Nanobody variants against the surfactin synthase thioesterase subunit

The nanobody covers a patch of the surfactin synthase thioesterase subunit from Pseudomonadaceae where beta strands meet helices and loops. This surface mixes aromatic and aliphatic side chains with several acidic residues and an arginine. All structures and changes in binding described here come from computation, not measurement.

Target sequence: MAPNEAGLVQWLADPAAPLSLVCFHCAGGSAQSFFPWKKAAAGVCELYAVEMPGRARRLREPFAASVAALAEGFARQCRELPDKPLLLFGHSLGALLAYETARRLLAEGTRRPLALLVSSRQSPDWLPVCAGLPELNDQALRDYLADLAGTPREVLENKAMMDLAVPVLQADLQLILGYRHEHARPLEIPVWVFGAVDDRQVSYESLLAWQRVGGAGFGLRMIEGGHFAVMERVEGVFGVVRGYGLV

Starting nanobody: EVQLVESGGGVVQPGGSLRLSCAASGFTVSKALMYWYRQAAGIERELIASIFSNGKAMYADSVKGRFTISRDNSENTMYLQMNSLRAEDTGLYYCVKSADEGWIFSDGGNVWGQGTLVTVSS

Backbone model:
């Protein structure tokens, strides 16, 4: 059985929809984070979510070596999607991956995304790269998982499940620590940035800093809530997505 | 027509306080996304404080804890209370109304005041 190139899960197929949206999950997350988005995507876009190695359907694969390697693989898979207008969305670590994937698609030129949508992550050129990251000790990682996408209480209280989740989170956070921004020129597509007013992981200045990399347009929208509020209240994101479908 | 008029700038010693005002006409401040920018000589403009239509405020780290953005809906006026002023706070302060009540854009459609000068000197 050919894997779906081991990287894209399609949550909503809709041949009549005017565009495709590819979503990138946060550290410690999975493609499952975007399953709830199916309702908002209906009639708006085909919905895809990335699956990083080392979890879920990719559980037996070794963890990724770098952001660059992941972005190369995801860009390759995006190029094989149906010939529709393409948007990329990423949350937290996923914002960084979506950005680097967009860079590769634009550089190659055969499948240009219309825009990059990012949530709750400092600009790729913001230093230190570790700003807002938890310490990598066991308790700090467990506390971070407790905040991640509203993890159910029964999962948080299940030691075996948490023991399986911690190495995944640690590997994903190590990708950030190894990341270096090495692009001299701003993106040639608009960047739409979402943030949350009570997010303790991401500063307002670091969200505003995305305008340095968004040479073809920049917008920032702040909503109420914490680090995962944008994932839970998707209306702002789909307002932008729907706007691209009207052309 | 939308207009914004800043006032309250002046000369102050380090550690002092100033209150800037932005009188608005042509729209309701309580229904808008508004900000304060500042610009020191030879430097790009810096967004330092924002107030959203729901009343929430956000600040640049450089002013957080020292500056407070607020509004008075009965006077249709936005304020910036600046405390514990430092030499690096010297600059021209602009009141800005966003073109969109939910989005901050880098340019295009924002309405700017003329600016009010703040000088912090010993």
């Amino acid at each position: 059985m050919a894997p779906n190139e081991a990287g894209l899960v399609q949550w909503l197929a809709d041949p009549a929809a005017p565009l495709s949206l590819v979503c990138f999950h946060c550290a410690g997350g999975s493609a499952q984070s975007f399953f709830p988005w199916k309702k908002a995507a209906a009639g708006v876009c085909e919905l895809y979510a990335v699956e990083m190695p080392g979890r879920a359907r990719r559980l037996r694969e070794p963890f990724a070596a770098s952001v660059a390697a992941l972005a190369e693989g995801f860009a390759r898979q995006c190029r094989e999607l149906p010939d529709k207008p393409l948007l990329l969305f990423g949350h937290s670590l996923g914002a960084l991956l979506a950005y680097e994937t967009a860079r590769r698609l634009l550089a190659e030129g055969t499948r240009r995304p219309l825009a990059l949508l990012v949530s709750s992550r400092q600009s790729p050129d913001w230093l230190p790269v570790c700003a807002g990251l938890p310490e990598l000790n066991d308790q700090a990682l467990r506390d971070y998982l407790a905040d991640l996408a509203g993890t159910p209480r029964e999962v948080l209280e299940n030691k075996a499940m948490m023991d399986l989740a911690v190495p995944v989170l640690q590997a994903d956070l190590q990708l950030i620590l190894g990341y270096r921004h090495e692009h001299a020129r701003p993106l040639e597509i608009p960047v739409w940035v979402f943030g949350a007013v009570d997010d303790r992981q991401v500063s307002y200045e670091s969200l505003l800093a995305w305008q340095r990399v968004g040479g073809a347009g920049f917008g920032l929208r702040m909503i109420e809530g914490g680090h995962f509020a944008v994932m839970e209240r998707v209306e702002g994101v789909f307002g932008v997505v729907r706007g691209y479908g009207l052309v | 027509e939308v207009q914004l008029v800043e006032s309250g700038g002046g000369v102050v010693q380090p550690g002092g306080s100033l209150r800037l005002s932005c009188a608005a006409s042509g729209f309701t401040v309580s229904k808008a996304l508004m900000y304060w920018y500042r610009q020191a000589a030879g430097i790009e403009r810096e967004l330092i404080a924002s107030i959203f239509s729901n009343g929430k405020a956000m600040y640049a780290d450089s002013v957080k804890g020292r500056f407070t953005i607020s509004r008075d809906n009965s006077e249709n006026t936005m304020y910036l209370q600046m405390n514990s002023l430092r030499a690096e706070d010297t600059g021209l302060y602009y009141c800005v109304k966003s073109a969109d009540e939910g989005w901050i854009f880098s340019d295009g459609g924002n309405v700017w005041g003329q600016g009010t000068l703040v000088t912090v000197s010993s």

Numbering is sequential along each chain, not by an antibody scheme, and every residue numbered above 122 belongs to the target. At the start, the binder's CDR3 lies against the strands carrying Trp192, Phe194 and Gly219 to Arg221. CDR2 covers Val197, Tyr204, Met222 and Glu224, while the framework faces the helix bearing Tyr204, Glu205 and Leu208. Each candidate is made from, and compared with, the incumbent, the best design so far.

1. The M58W variant's predicted affinity for the target falls sharply. Met58 in CDR2 rests against the target's Val197 and Tyr204, whereas the variant cannot be placed reliably on the target. A rigid indole may be too bulky for a space that flexible methionine fits.

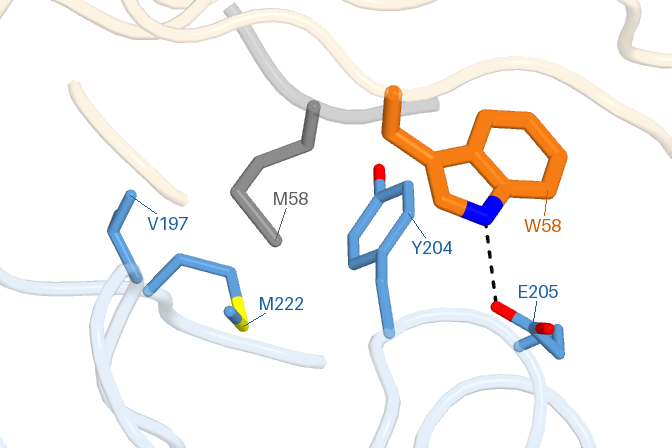
M58W near target Val197, Tyr204, Glu205 and Met222, with the old side chain gray, the new one orange and target residues blue. In every panel, a dashed line is a polar contact in that particular model; the discussion ignores those that don't recur across predictions.

2. Computed against the incumbent, Y59I is negative for binding. Tyr59 in CDR2 only grazes the target's Tyr204, yet with isoleucine the binding mode becomes uncertain. So slight a contact does not explain the loss.

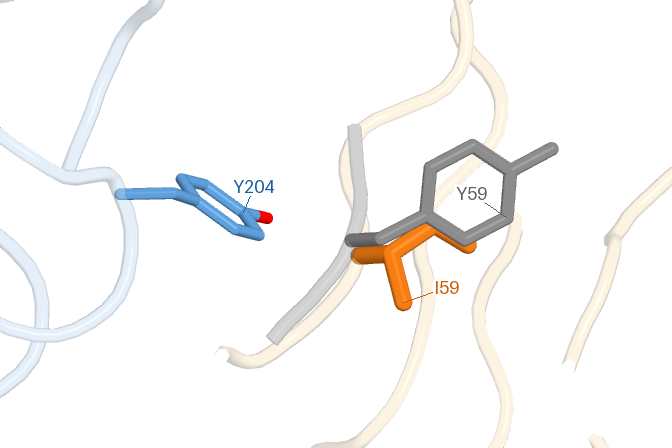
Y59I beside target Tyr204.

3. Swap in F105D and the nanobody ends up a far weaker predicted binder. Phe105 in CDR3 lies over the target's Gly219, and the variant yields no convincing complex. Glycine leaves the strand's backbone open for a flat ring to cover, a role that probably suits a small, charged aspartate poorly.

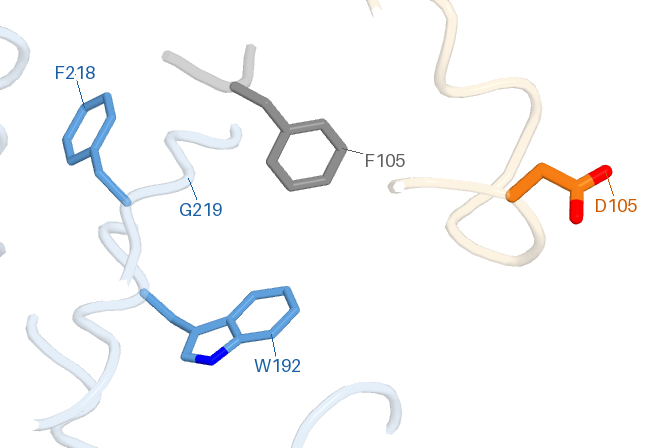
F105D laid onto the earlier pose, with target Trp192, Phe218 and Gly219.

4. With W103L, the binder is expected to be much poorer than the incumbent. Trp103 in CDR3 nestles among the target's Trp192, Phe194, Gly219, Leu220, Arg221 and Val240. Leucine gives no dependable placement, suggesting that hydrophobicity alone cannot replace the broad ring.

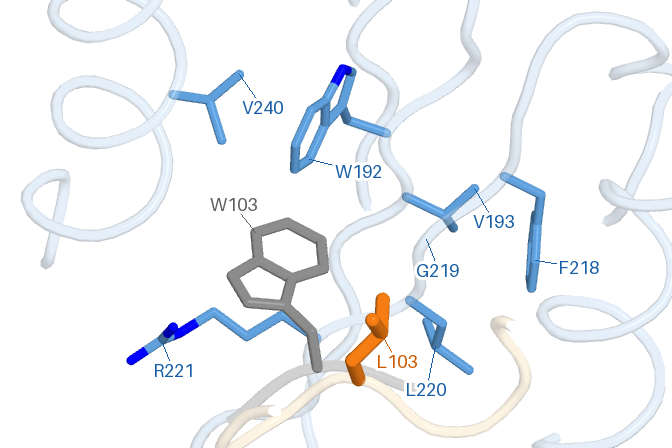
W103L laid onto the earlier pose, near target Trp192, Leu220, Arg221 and Val240.

5. Binding is modelled for K56R, which helps. Lys56 in CDR2 simply leans on the target's Glu224. Arginine keeps that contact, reaches Val197 and forms salt bridges with Asp198 and Glu224. Its wide guanidinium group can donate hydrogen bonds in several directions, which plausibly lets it span these acidic loops. K56R is carried forward.

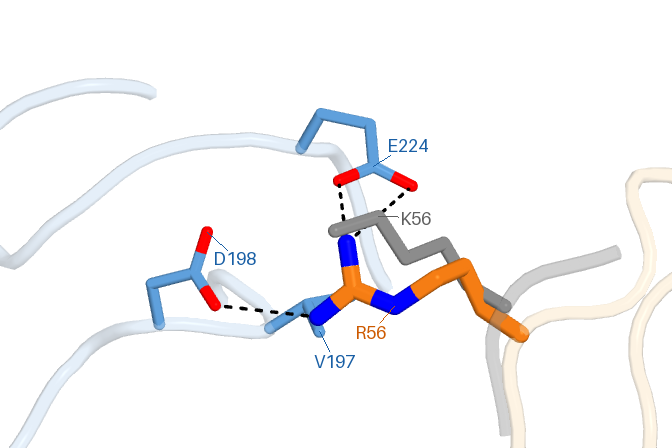
K56R with target Val197, Asp198 and Glu224.

6. Introduced into the binder, W103Q gives a predicted affinity that is severely compromised. No trustworthy arrangement replaces the indole's packing around the target's Trp192 and Phe194. Glutamine can donate a hydrogen bond as tryptophan can, but likely offers too little nonpolar surface.

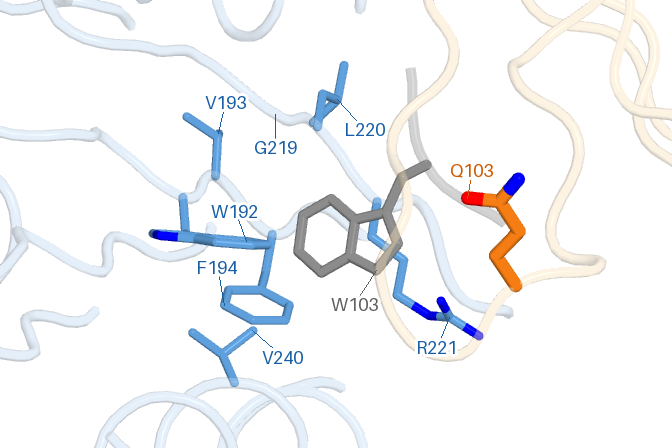
W103Q laid onto the earlier pose, near target Trp192, Phe194 and Val240.

7. The W103F/I104M variant's computed affinity drops steeply. In the incumbent, Trp103 occupies its largely hydrophobic site and Ile104 makes a backbone hydrogen bond with the target's Leu220. The variant has no well-defined pose. Methionine could in principle keep that bond, but this pair cannot show which mutation does the harm.

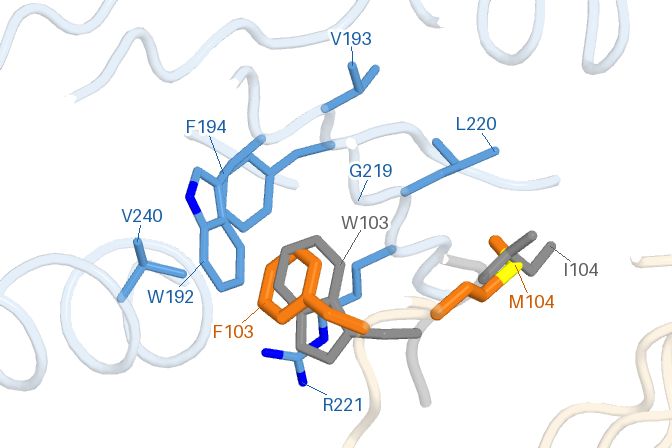
W103F/I104M with target Trp192, Phe194, Leu220 and Arg221.

8. Set against the incumbent, M58I/W103I is computed to be strongly negative for binding. Beta-branched side chains replace both the methionine on the target's Val197 and Tyr204 and the tryptophan on its strands, and no credible complex emerges. Losing Trp103 may be enough, given candidates 4 and 6, though the share of M58I is unknown.

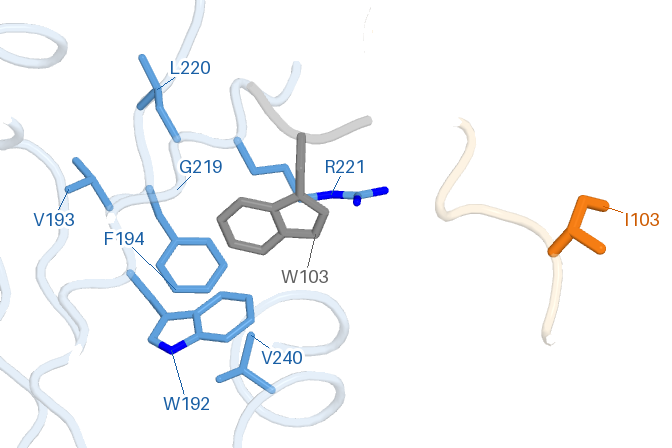
W103I laid onto the earlier pose, near target Trp192, Phe194 and Leu220.

9. Put in F52V/I104L and the nanobody is predicted to bind far more weakly. Phe52 in CDR2 normally touches the target's Met222, while the Ile104 backbone pairs with Leu220. The variant's position on the target is unresolved. Valine shortens one side chain and leucine moves the branch point of the other, so either could spoil the fit.

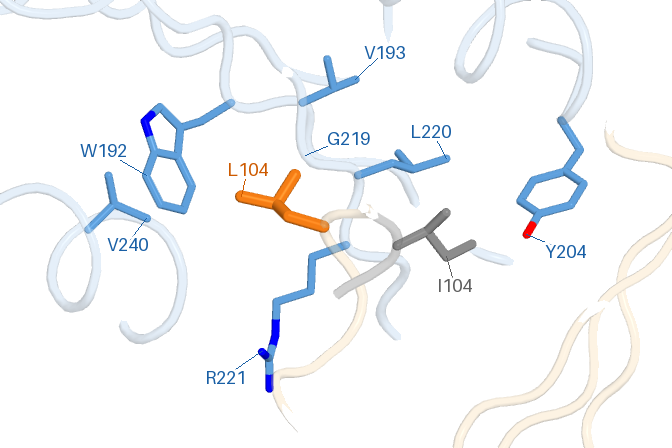
I104L laid onto the earlier pose, near target Tyr204, Gly219 and Leu220.

10. S106P in the binder is expected to improve on the incumbent. Ser106 in CDR3 contacts the target's Phe218 and shares a backbone hydrogen bond with it. Proline gives up that bond but sits against both Phe218 and Gln211; elsewhere, the binder's Ala60 loses contact with Glu205. The added packing, perhaps with a stiffer loop, seems to outweigh these losses. S106P joins K56R in the incumbent.

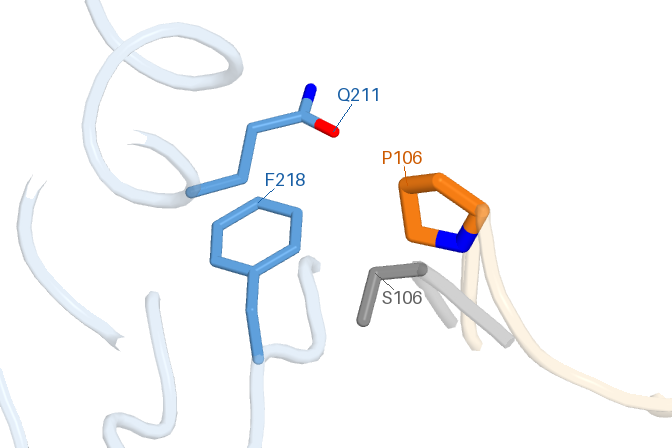
S106P with target Gln211 and Phe218.

11. Binding is computed for F52M/R56H, which neither helps nor hurts appreciably. Met52 meets the target's Met222 as phenylalanine does. His56 stays against Val197 and Glu224, trading the salt bridges for a hydrogen bond to Glu224. The binder's Leu47 and Met58 gain contacts with Tyr204 and Met222 respectively, and its Glu46 is no longer near the like-charged Glu205. These shifts may offset one another. The incumbent stays.

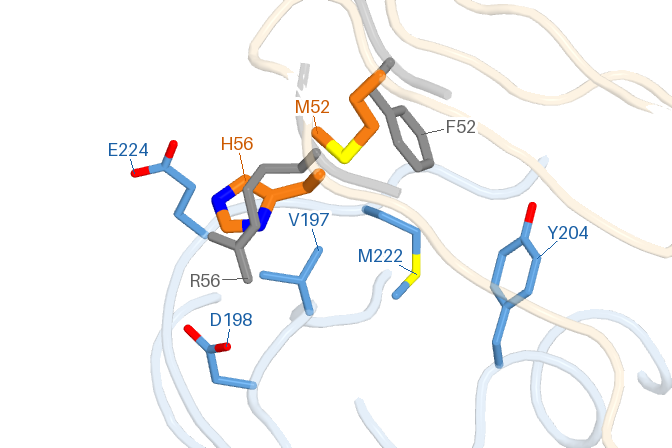
F52M/R56H with target Val197, Asp198, Met222 and Glu224.

12. Once introduced, Y59V gives a reduced predicted affinity. Valine, like tyrosine, only brushes the target's Tyr204, and the binder's Glu46 no longer sits close to Glu205, so the contacts leave the loss unexplained. Together with Y59I, this hints that tyrosine supports the nanobody's own structure.

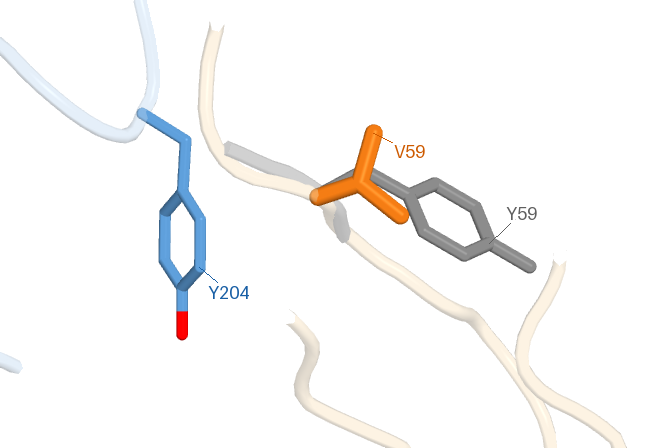
Y59V beside target Tyr204.

13. The S50D/I104P variant's modelled affinity decreases greatly. Ser50 in CDR2 hydrogen-bonds to the target's Tyr204, and Ile104 lies against Tyr204 and Leu220. The variant finds no reliable binding mode. Proline lacks the amide hydrogen used in strand pairing, and aspartate puts a charge against an aromatic ring, so either or both may be responsible.

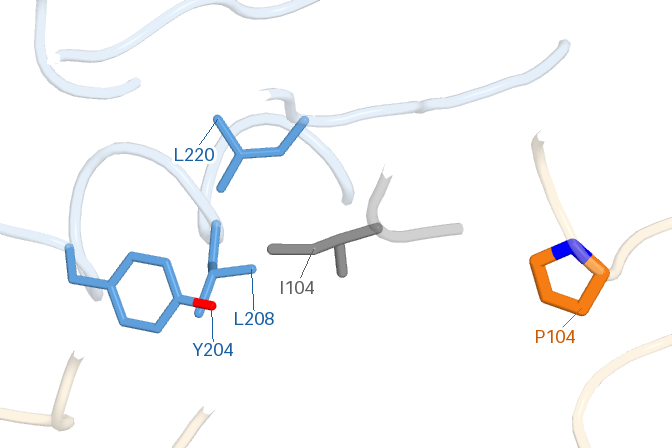
I104P laid onto the earlier pose, with target Tyr204, Leu208 and Leu220.

14. Computed against the incumbent, W103F alone is strongly negative for binding. Phenylalanine touches the same target residues as tryptophan, including Trp192, Phe194 and Val240, so the identity of its neighbours cannot explain the drop. The smaller ring presumably fills the site less completely, which could also account for candidate 7.

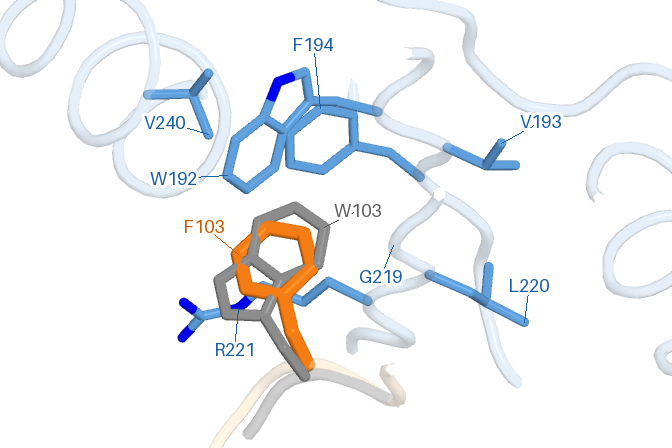
W103F with target Trp192, Phe194, Arg221 and Val240.

15. Swap in S53V/G102E and the nanobody ends up a stronger predicted binder. Gly102 in CDR3 scarcely reaches the target's Leu220 and Arg221, whereas glutamate lies along Arg221 and forms a salt bridge with it. Neither serine nor valine at CDR2 position 53 makes a lasting target contact. The charge pair is the likelier cause, although neither mutation is tested alone. Both are carried forward.

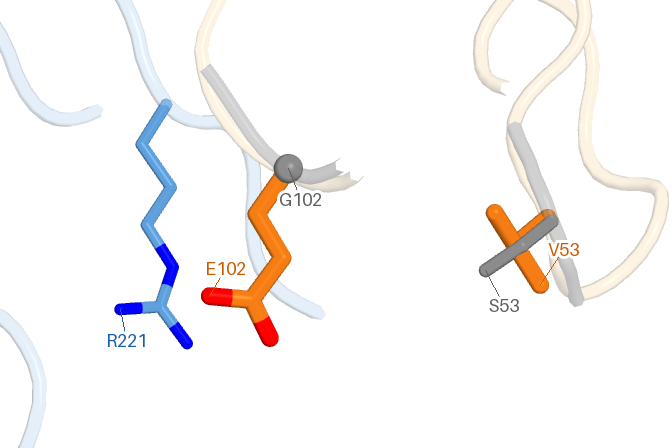
S53V/G102E with target Arg221.

16. W103Y in the binder is expected to bind less well than the incumbent. Tyrosine retains the target's Trp192 and Arg221 but loses Phe194, Gly219, Leu220 and Val240. Its smaller ring and polar hydroxyl probably suit the nonpolar part of the site poorly, and Trp103 stays.

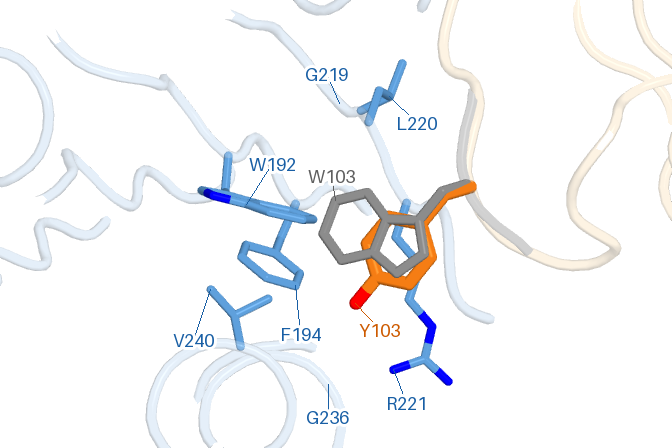
W103Y with target Trp192, Phe194, Arg221 and Val240.

The best design overall is candidate 15, which carries S53V/K56R/G102E/S106P. Its interface is modelled with confidence, and it is predicted to bind far better than the start.

Final nanobody: EVQLVESGGGVVQPGGSLRLSCAASGFTVSKALMYWYRQAAGIERELIASIFVNGRAMYADSVKGRFTISRDNSENTMYLQMNSLRAEDTGLYYCVKSADEEWIFPDGGNVWGQGTLVTVSS

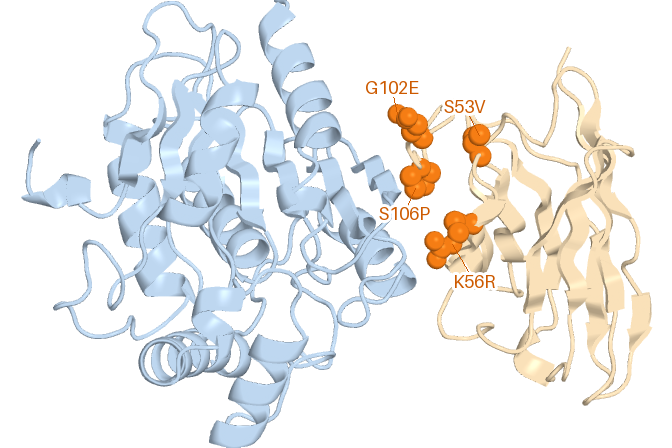
The final complex, with the target pale blue, the binder pale orange and side chains that differ from the start as orange spheres.

The predictions favor a binder anchored on the target's strands by tryptophan at position 103, where every replacement tried, even an aromatic one, fares worse. Around it they favor phenylalanine at 105 over Gly219, proline at 106 against Gln211 and Phe218, and probably glutamate at 102 opposite Arg221. In CDR2, arginine at 56 suits the acidic Asp198 and Glu224 better than lysine, though histidine combined with Met52 does about as well. Flexible Met58 covers Val197 and Tyr204. The best design also keeps Ser50 bonded to Tyr204, a sizeable nonpolar residue at 52 against Met222, and the Ile104 backbone paired with Leu220, although these positions are varied only in double mutants. The predictions argue against shrinking Trp103, putting a bulky ring at 58 or an acid at 105, and replacing Tyr59 with a beta-branched aliphatic residue.